Reshaping an antibody interface against a DUF4180 domain-containing protein

The surface this antibody covers is helical, with exposed hydrophobic side chains set among lysines, arginines and acidic residues. It belongs to a DUF4180 domain-containing protein from the Bacteroidota/Chlorobiota group. Every structure and binding effect described here is calculated, and none is measured.

Target sequence: MDVSVTIERKEQYLRVIVSGENTLTNVLAYMDEIYKACLTQNVNHVLIEERLTGPNLDTFDVFEVVIKNFGRARTLGLRIAYVDLNADHSKRGLKFAENLAHIRGVNVAVFTDTETANPWLLQDLPGCAA

Starting antibody Fv: VH: QVQLVQSGAEVKKPGESVKVSCKASGYTNTVDILHWVRQAPGQGLEWMGWIDLVEGATQYNEKFKGRVTITADKSTSTAYMELSSLRSEDTAVYYCARELWGLDYWGQGTTVTVSS VL: DIQMTQSPSSLSASVGDRVTITCKASQNVYSWLAWYQQKPGKAPKLLISSASTLQSGVPSRFSGSGSGTDFTLTISSLQPEDFATYFCQQGLLSPYTFGQGTKVEIK

This is the structural model for those sequences.
Amino acid sequence: MDVSVTIERKEQYLRVIVSGENTLTNVLAYMDEIYKACLTQNVNHVLIEERLTGPNLDTFDVFEVVIKNFGRARTLGLRIAYVDLNADHSKRGLKFAENLAHIRGVNVAVFTDTETANPWLLQDLPGCAA
Amino acid sequence: QVQLVQSGAEVKKPGESVKVSCKASGYTNTVDILHWVRQAPGQGLEWMGWIDLVEGATQYNEKFKGRVTITADKSTSTAYMELSSLRSEDTAVYYCARELWGLDYWGQGTTVTVSS
Amino acid sequence: DIQMTQSPSSLSASVGDRVTITCKASQNVYSWLAWYQQKPGKAPKLLISSASTLQSGVPSRFSGSGSGTDFTLTISSLQPEDFATYFCQQGLLSPYTFGQGTKVEIK
């Protein structure tokens, strides 16, 4: 695998740390790993901390990522907090991907830091303080 | 449940075109991506292309060199595949199939016969 | 294009046998691999997606394994209704190619 994926099971979610080169095939590969982990561990809340190097995927590649993965996300009822930790990446590209996913009924939100991502991810779980 | 119903069998001559329809019914809000796949007699399966019924985007197998056109009518939940400049080797059963997790629902198939 | 090669092209087996069909991709497709069953005169039926995920309603005697370039479909105890042709398909890169098929005949 040309991308490094670390999956930590937390009490009610998976924390996923991804590093490597930002390419279409690496992104598809790590998303496949996340899907398998959600299925085998019966968890549907996912925090993705992405530390990929290189430029943003272009618009066509982003579209490919969304259409290949939205079915899995919907079927498993996933809630996904996606954190892009590459400071050189454009926020507009993240919002484009988020909008494409939302049109397809995927419960995802994009962030640039984990501190804002965690409360959003966990707000629908039992025992979460208002 | 999703049902995919295709148009009836067609007999064509070389050089003509054929347009096959695929109508989705039932839970059609779960039919976003439709693929077209063909199977010549006694042969395997050959992927032709897909269409996104939500945005209208398409992707084609370059083997067909622009002879295939996939379109959709969102108001009727119907997709169409048109294959032009038909040859005898285009004789096949043409299927539409929904993609959600793999190609999980298939139409019944449309037999297209190209005879000289 | 990614070439998908199945082995064997055909096989004969008895009811109750363990049957194994392999699919080899010409390049890494990770787990973007599906298995289909097709009976004569019928449309294909999805058995397995993502290399190992069993489709709802498919009997548990069917299983899939592998990743990368080498994939296996296993029928743990062959039944009379499993007489069919089986196809693999890669879903990573367009064109989304199929293997040539494996015909399973019941003795």

Numbering runs sequentially along each chain, with no antibody scheme applied. Each mutant is compared with the parent sequence, meaning the best design so far.

The first mutant, light-chain Y30M, is a far poorer predicted binder. The tyrosine in CDR-L1 rests against target A29, and with methionine the antibody cannot be placed reliably. A flat, rigid ring may cover that small side chain better than a flexible thioether does.

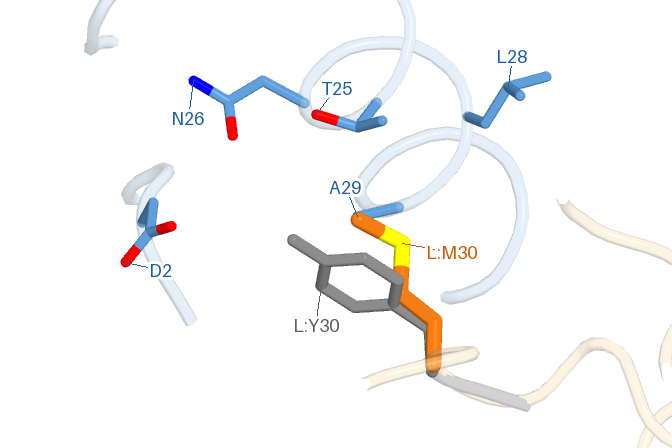
Light-chain Y30M on the parent's pose near target T25, L28 and A29, with the old side chain gray, the new one orange and the target blue. Only one of the repeated predictions is pictured each time, with dashes for its possible hydrogen bonds; the text follows the consensus of the predictions, so the two can differ.

Heavy-chain T30E + A57W + Q59F raises predicted affinity. In CDR-H2, F59 trades a hydrogen bond to target E64 for packing against target F60, while W57 meets target F63 as the alanine did. In CDR-H1, T30 grazes target R74, and E30 has no consistent partner. Aromatic rings plausibly suit the target's exposed phenylalanines, though this mutant cannot apportion the credit. All three swaps enter the parent sequence.

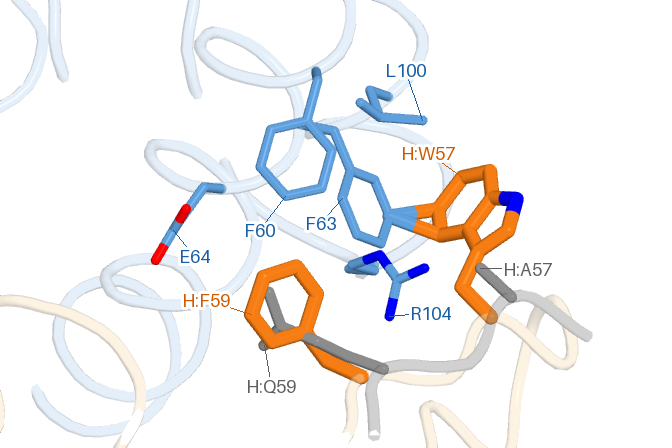
Heavy-chain A57W and Q59F with target F60, F63 and E64.

Reverting one of them, heavy-chain W57A, leaves predicted affinity about the same. Alanine still touches target F63, although heavy-chain W101 loses contact with target Y35. The large ring therefore seems dispensable, which points to E30, F59 or both as the source of the earlier gain. The parent keeps W57.

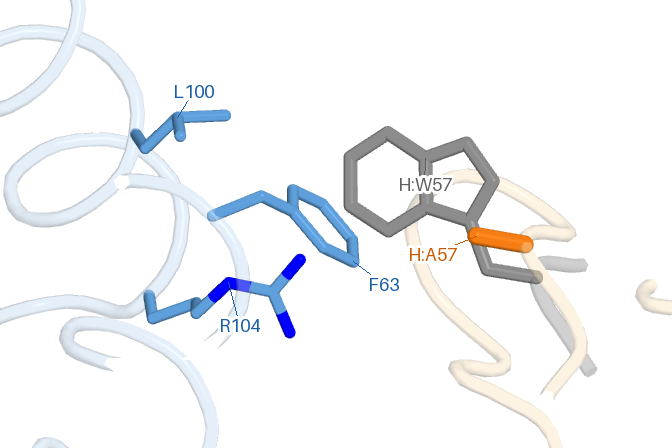
Heavy-chain W57A beside target F63, L100 and R104.

Heavy-chain E55D + W57A with light-chain S52D is strongly disfavored by the calculation. In the parent, heavy-chain E55 only brushes target I103 and R104, and light-chain S52 brushes target K36. The mutant has no dependable pose. Since W57A alone is tolerated, suspicion falls on the aspartates or the combination, but such faint contacts do not explain the loss.

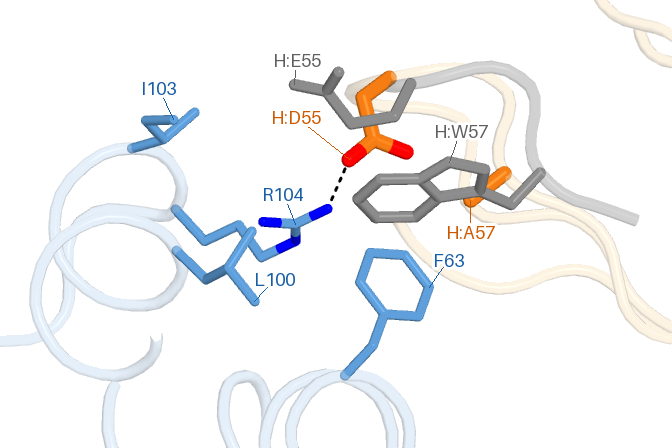
Heavy-chain W57A and E55D near target F63, I103 and R104.

For light-chain L92Q, the predicted effect is sharply negative. This CDR-L3 leucine lies against target T25 and L28, and no convincing complex forms with glutamine. A polar amide is probably a poor substitute in a leucine-to-leucine contact.

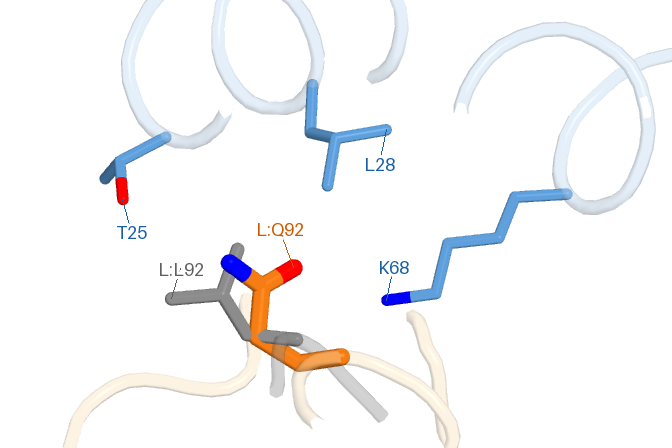
Light-chain L92Q with target T25, L28 and K68.

With light-chain T53K, predicted affinity is much lower. The CDR-L2 threonine sits just within reach of target L39, whereas the lysine mutant finds no settled orientation. A positive charge may be unwelcome beside this hydrophobic residue, especially with target K36 one helical turn away.

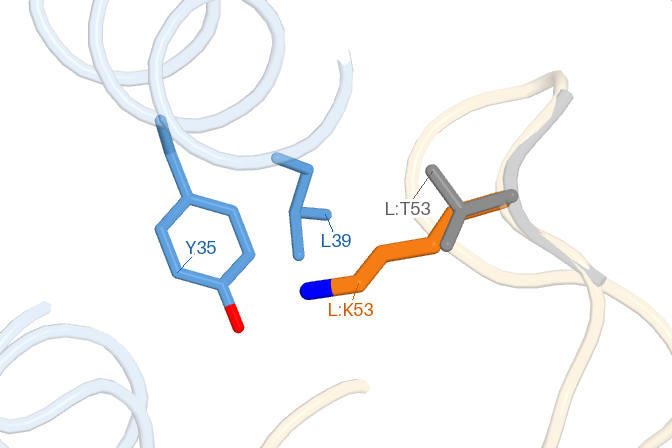
Light-chain T53K on the parent's pose beside target Y35 and L39.

Heavy-chain D32Q is a better predicted binder. The CDR-H1 aspartate touches target F70 and forms a salt bridge with target R74; glutamine keeps only the packing. Elsewhere, heavy-chain W101 shifts from target Y35 toward T75. Light-chain S31 gains a hydrogen bond to target D32 and light-chain W32 reaches target N69, while light-chain S50 lets go of target K36. A neutral side chain may be cheaper to bury against F70, outweighing the lost ion pair. Q32 joins the parent sequence.

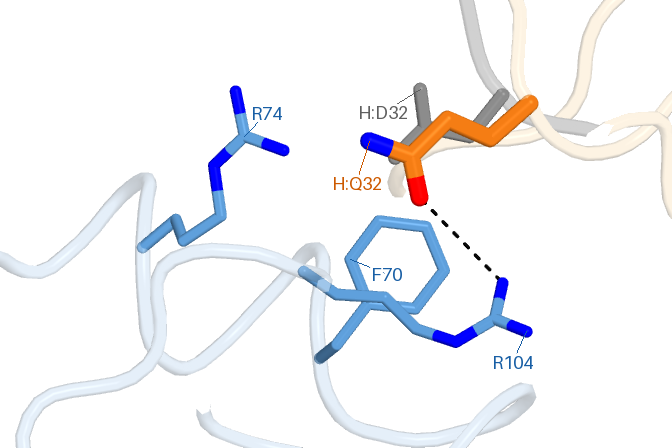
Heavy-chain D32Q with target F70, R74 and R104.

The calculation heavily disfavors heavy-chain F59M + L100F with light-chain L92K. The original residues meet target F60, target F70 and G71, and target L28, respectively, and the mutant cannot be positioned with confidence. Lysine at light-chain 92 is suspect given the glutamine result, and a ring at heavy-chain 100 could crowd the helix at G71, but neither swap is isolated.

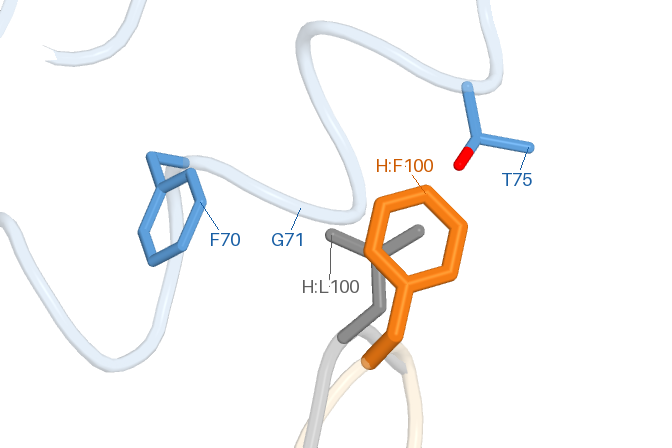
Heavy-chain L100F on the parent's pose near target F70, G71 and T75.

Heavy-chain W101F has an essentially neutral predicted effect. The CDR-H3 tryptophan lies among target L39, R72, T75 and L76. Phenylalanine retains R72 and T75, gives up the leucines and picks up Y35. Either ring appears able to occupy this site, and the parent retains tryptophan.

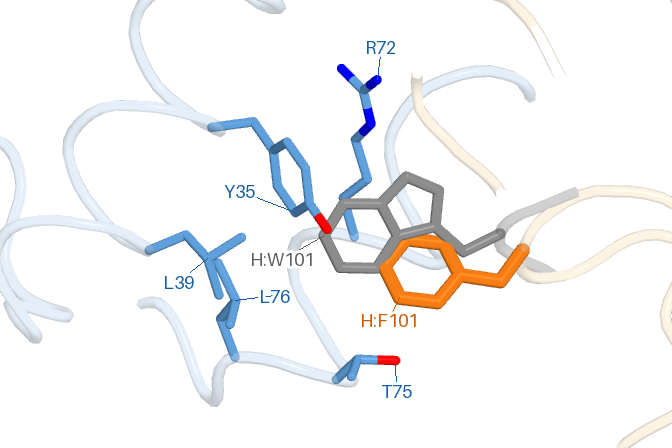
Heavy-chain W101F among target Y35, L39, R72, T75 and L76.

Light-chain S31T also leaves predicted affinity about level. The serine hydrogen-bonds to target D32 and K36. Threonine keeps a bond to D32, while the backbone of light-chain S50 takes up K36, which may compensate. Serine stays.

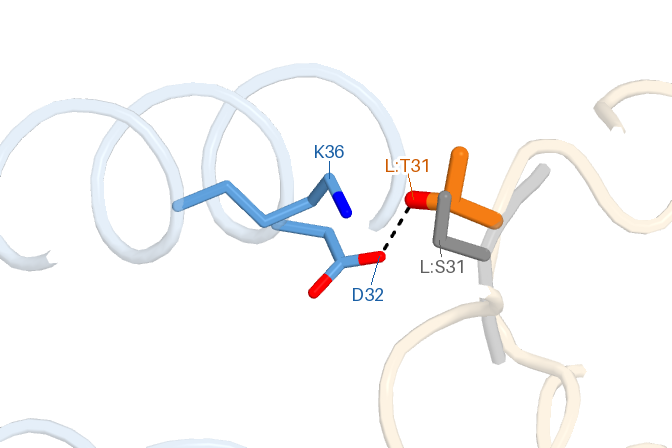
Light-chain S31T beside target D32 and K36.

Heavy-chain W57F is neither favored nor disfavored by the calculation. Tryptophan spans target F60 and F63 in this parent, and phenylalanine reaches only F63. As with alanine, size seems to matter little here, and the swap is not kept.

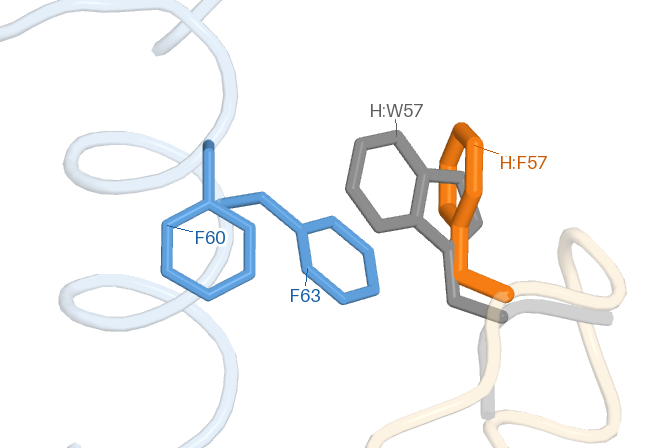
Heavy-chain W57F with target F60 and F63.

For heavy-chain W50I, predicted binding is roughly unchanged. The CDR-H2 tryptophan leans on target I67, whereas isoleucine makes no lasting contact, and light-chain S31 loses a hydrogen bond to target D32. These interactions apparently contribute little, perhaps because heavy-chain I33 also covers I67. W50 remains.

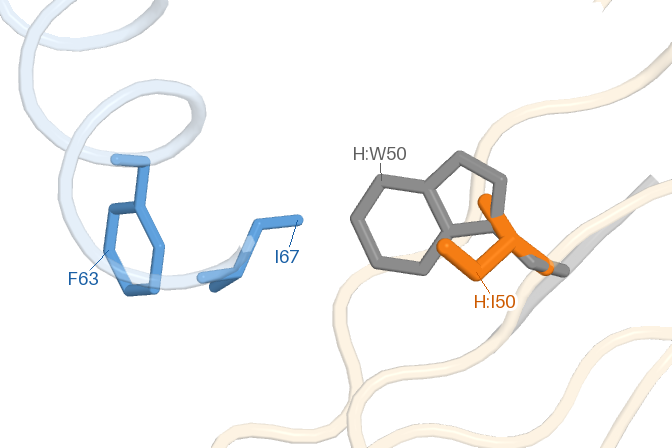
Heavy-chain W50I near target F63 and I67.

Heavy-chain I33L + L100T with light-chain L92D gives a much poorer predicted binder. The swaps alter the residues covering target I67, F70, G71 and L28, and no credible pose survives. The cause cannot be assigned to one swap, although every polar replacement at light-chain 92 has accompanied a large loss.

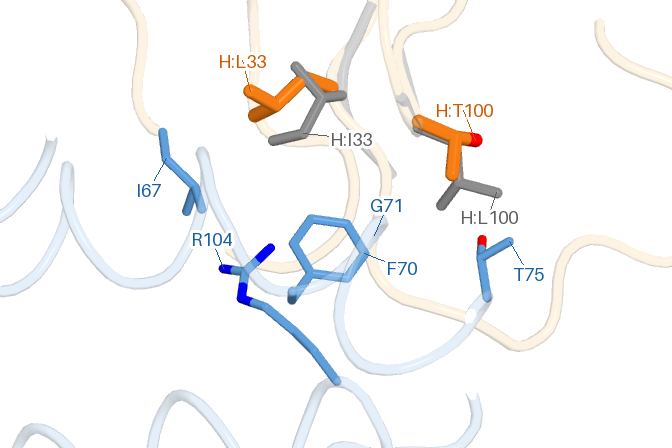
Heavy-chain L100T and I33L on the parent's pose near target I67, F70 and G71.

The predicted effect of heavy-chain Q32E is negative. Glutamate restores the salt bridge to target R74 but gives up glutamine's packing against F70. Heavy-chain I33 also leaves F70, and other heavy-chain contacts rearrange. Because glutamine and glutamate are nearly the same shape, charge is the likely difference: both acids pair with R74, yet both fare worse than the amide.

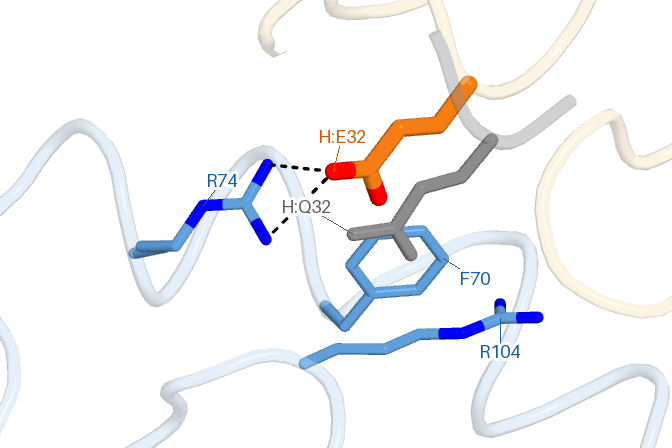
Heavy-chain Q32E with target F70, R74 and R104.

Heavy-chain E30D + W57A with light-chain S52T scarcely moves predicted affinity. In this parent E30 forms a salt bridge with target R74, and D30 preserves it. A57 still meets target F63, and neither serine nor threonine at light-chain 52 engages the target consistently. The main interactions thus seem intact, and none of these swaps is adopted.

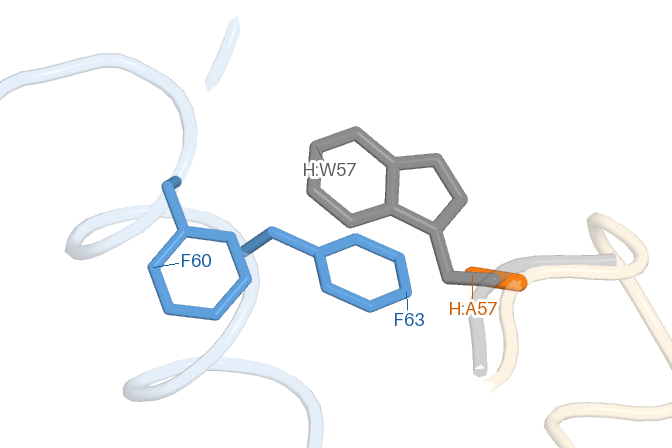
Heavy-chain W57A beside target F60 and F63.

Light-chain T53I is favored by the calculation. Where threonine hardly reaches target L39, isoleucine packs against both L39 and K36. Heavy-chain F59 also gains target F63, and light-chain Y96 hydrogen-bonds to target K68. Isoleucine keeps threonine's branched shape while adding nonpolar surface, which probably suits the leucine and the lysine's hydrocarbon stem better than a hydroxyl or a charge. I53 enters the parent sequence.

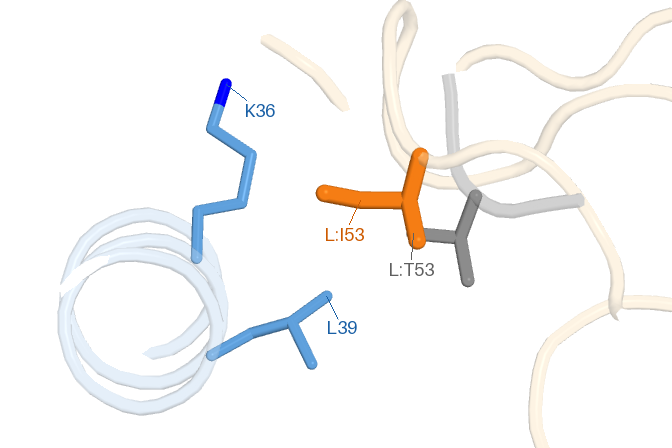
Light-chain T53I with target K36 and L39.

The best design carries heavy-chain T30E + D32Q + A57W + Q59F and light-chain T53I. It is a far better predicted binder than the starting antibody, although confidence in its modelled interface is only moderate.

Final sequence: VH: QVQLVQSGAEVKKPGESVKVSCKASGYTNEVQILHWVRQAPGQGLEWMGWIDLVEGWTFYNEKFKGRVTITADKSTSTAYMELSSLRSEDTAVYYCARELWGLDYWGQGTTVTVSS VL: DIQMTQSPSSLSASVGDRVTITCKASQNVYSWLAWYQQKPGKAPKLLISSASILQSGVPSRFSGSGSGTDFTLTISSLQPEDFATYFCQQGLLSPYTFGQGTKVEIK

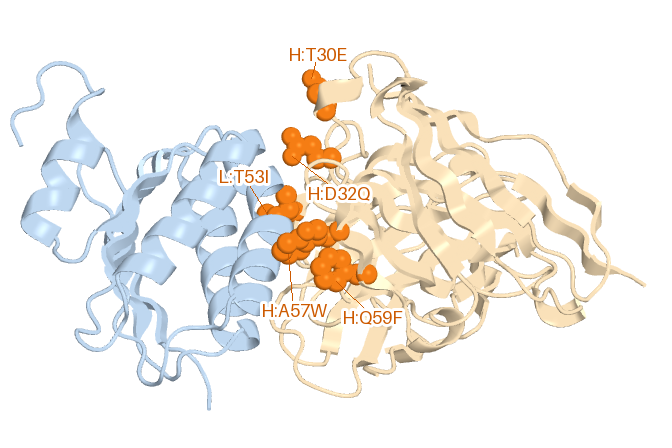
The final complex, with the target pale blue, the antibody pale orange and side chains that differ from the start as orange spheres.

Against this target, the predictions favor nonpolar cover over exposed hydrophobic residues. On the light chain, that means tyrosine at 30 against target A29, leucine at 92 against target L28, and isoleucine at 53 against target K36 and L39. Light-chain W32, G91 and Y96 surround target K68, but their importance is untested.

On the heavy chain, the predictions favor neutral glutamine at 32 beside target F70 and accept either tryptophan or phenylalanine at 101 beside target R72 and T75. Phenylalanine at 59 and an acid at 30 belong to the improved designs, though their separate contributions are unresolved. Heavy-chain I33 and L100 are prudent to keep, while heavy-chain 50 and 57 and light-chain 31 tolerate the replacements tried.

The calculations argue against methionine at light-chain 30, polar residues at light-chain 92, lysine at light-chain 53 and an acid at heavy-chain 32, even when that acid forms a salt bridge.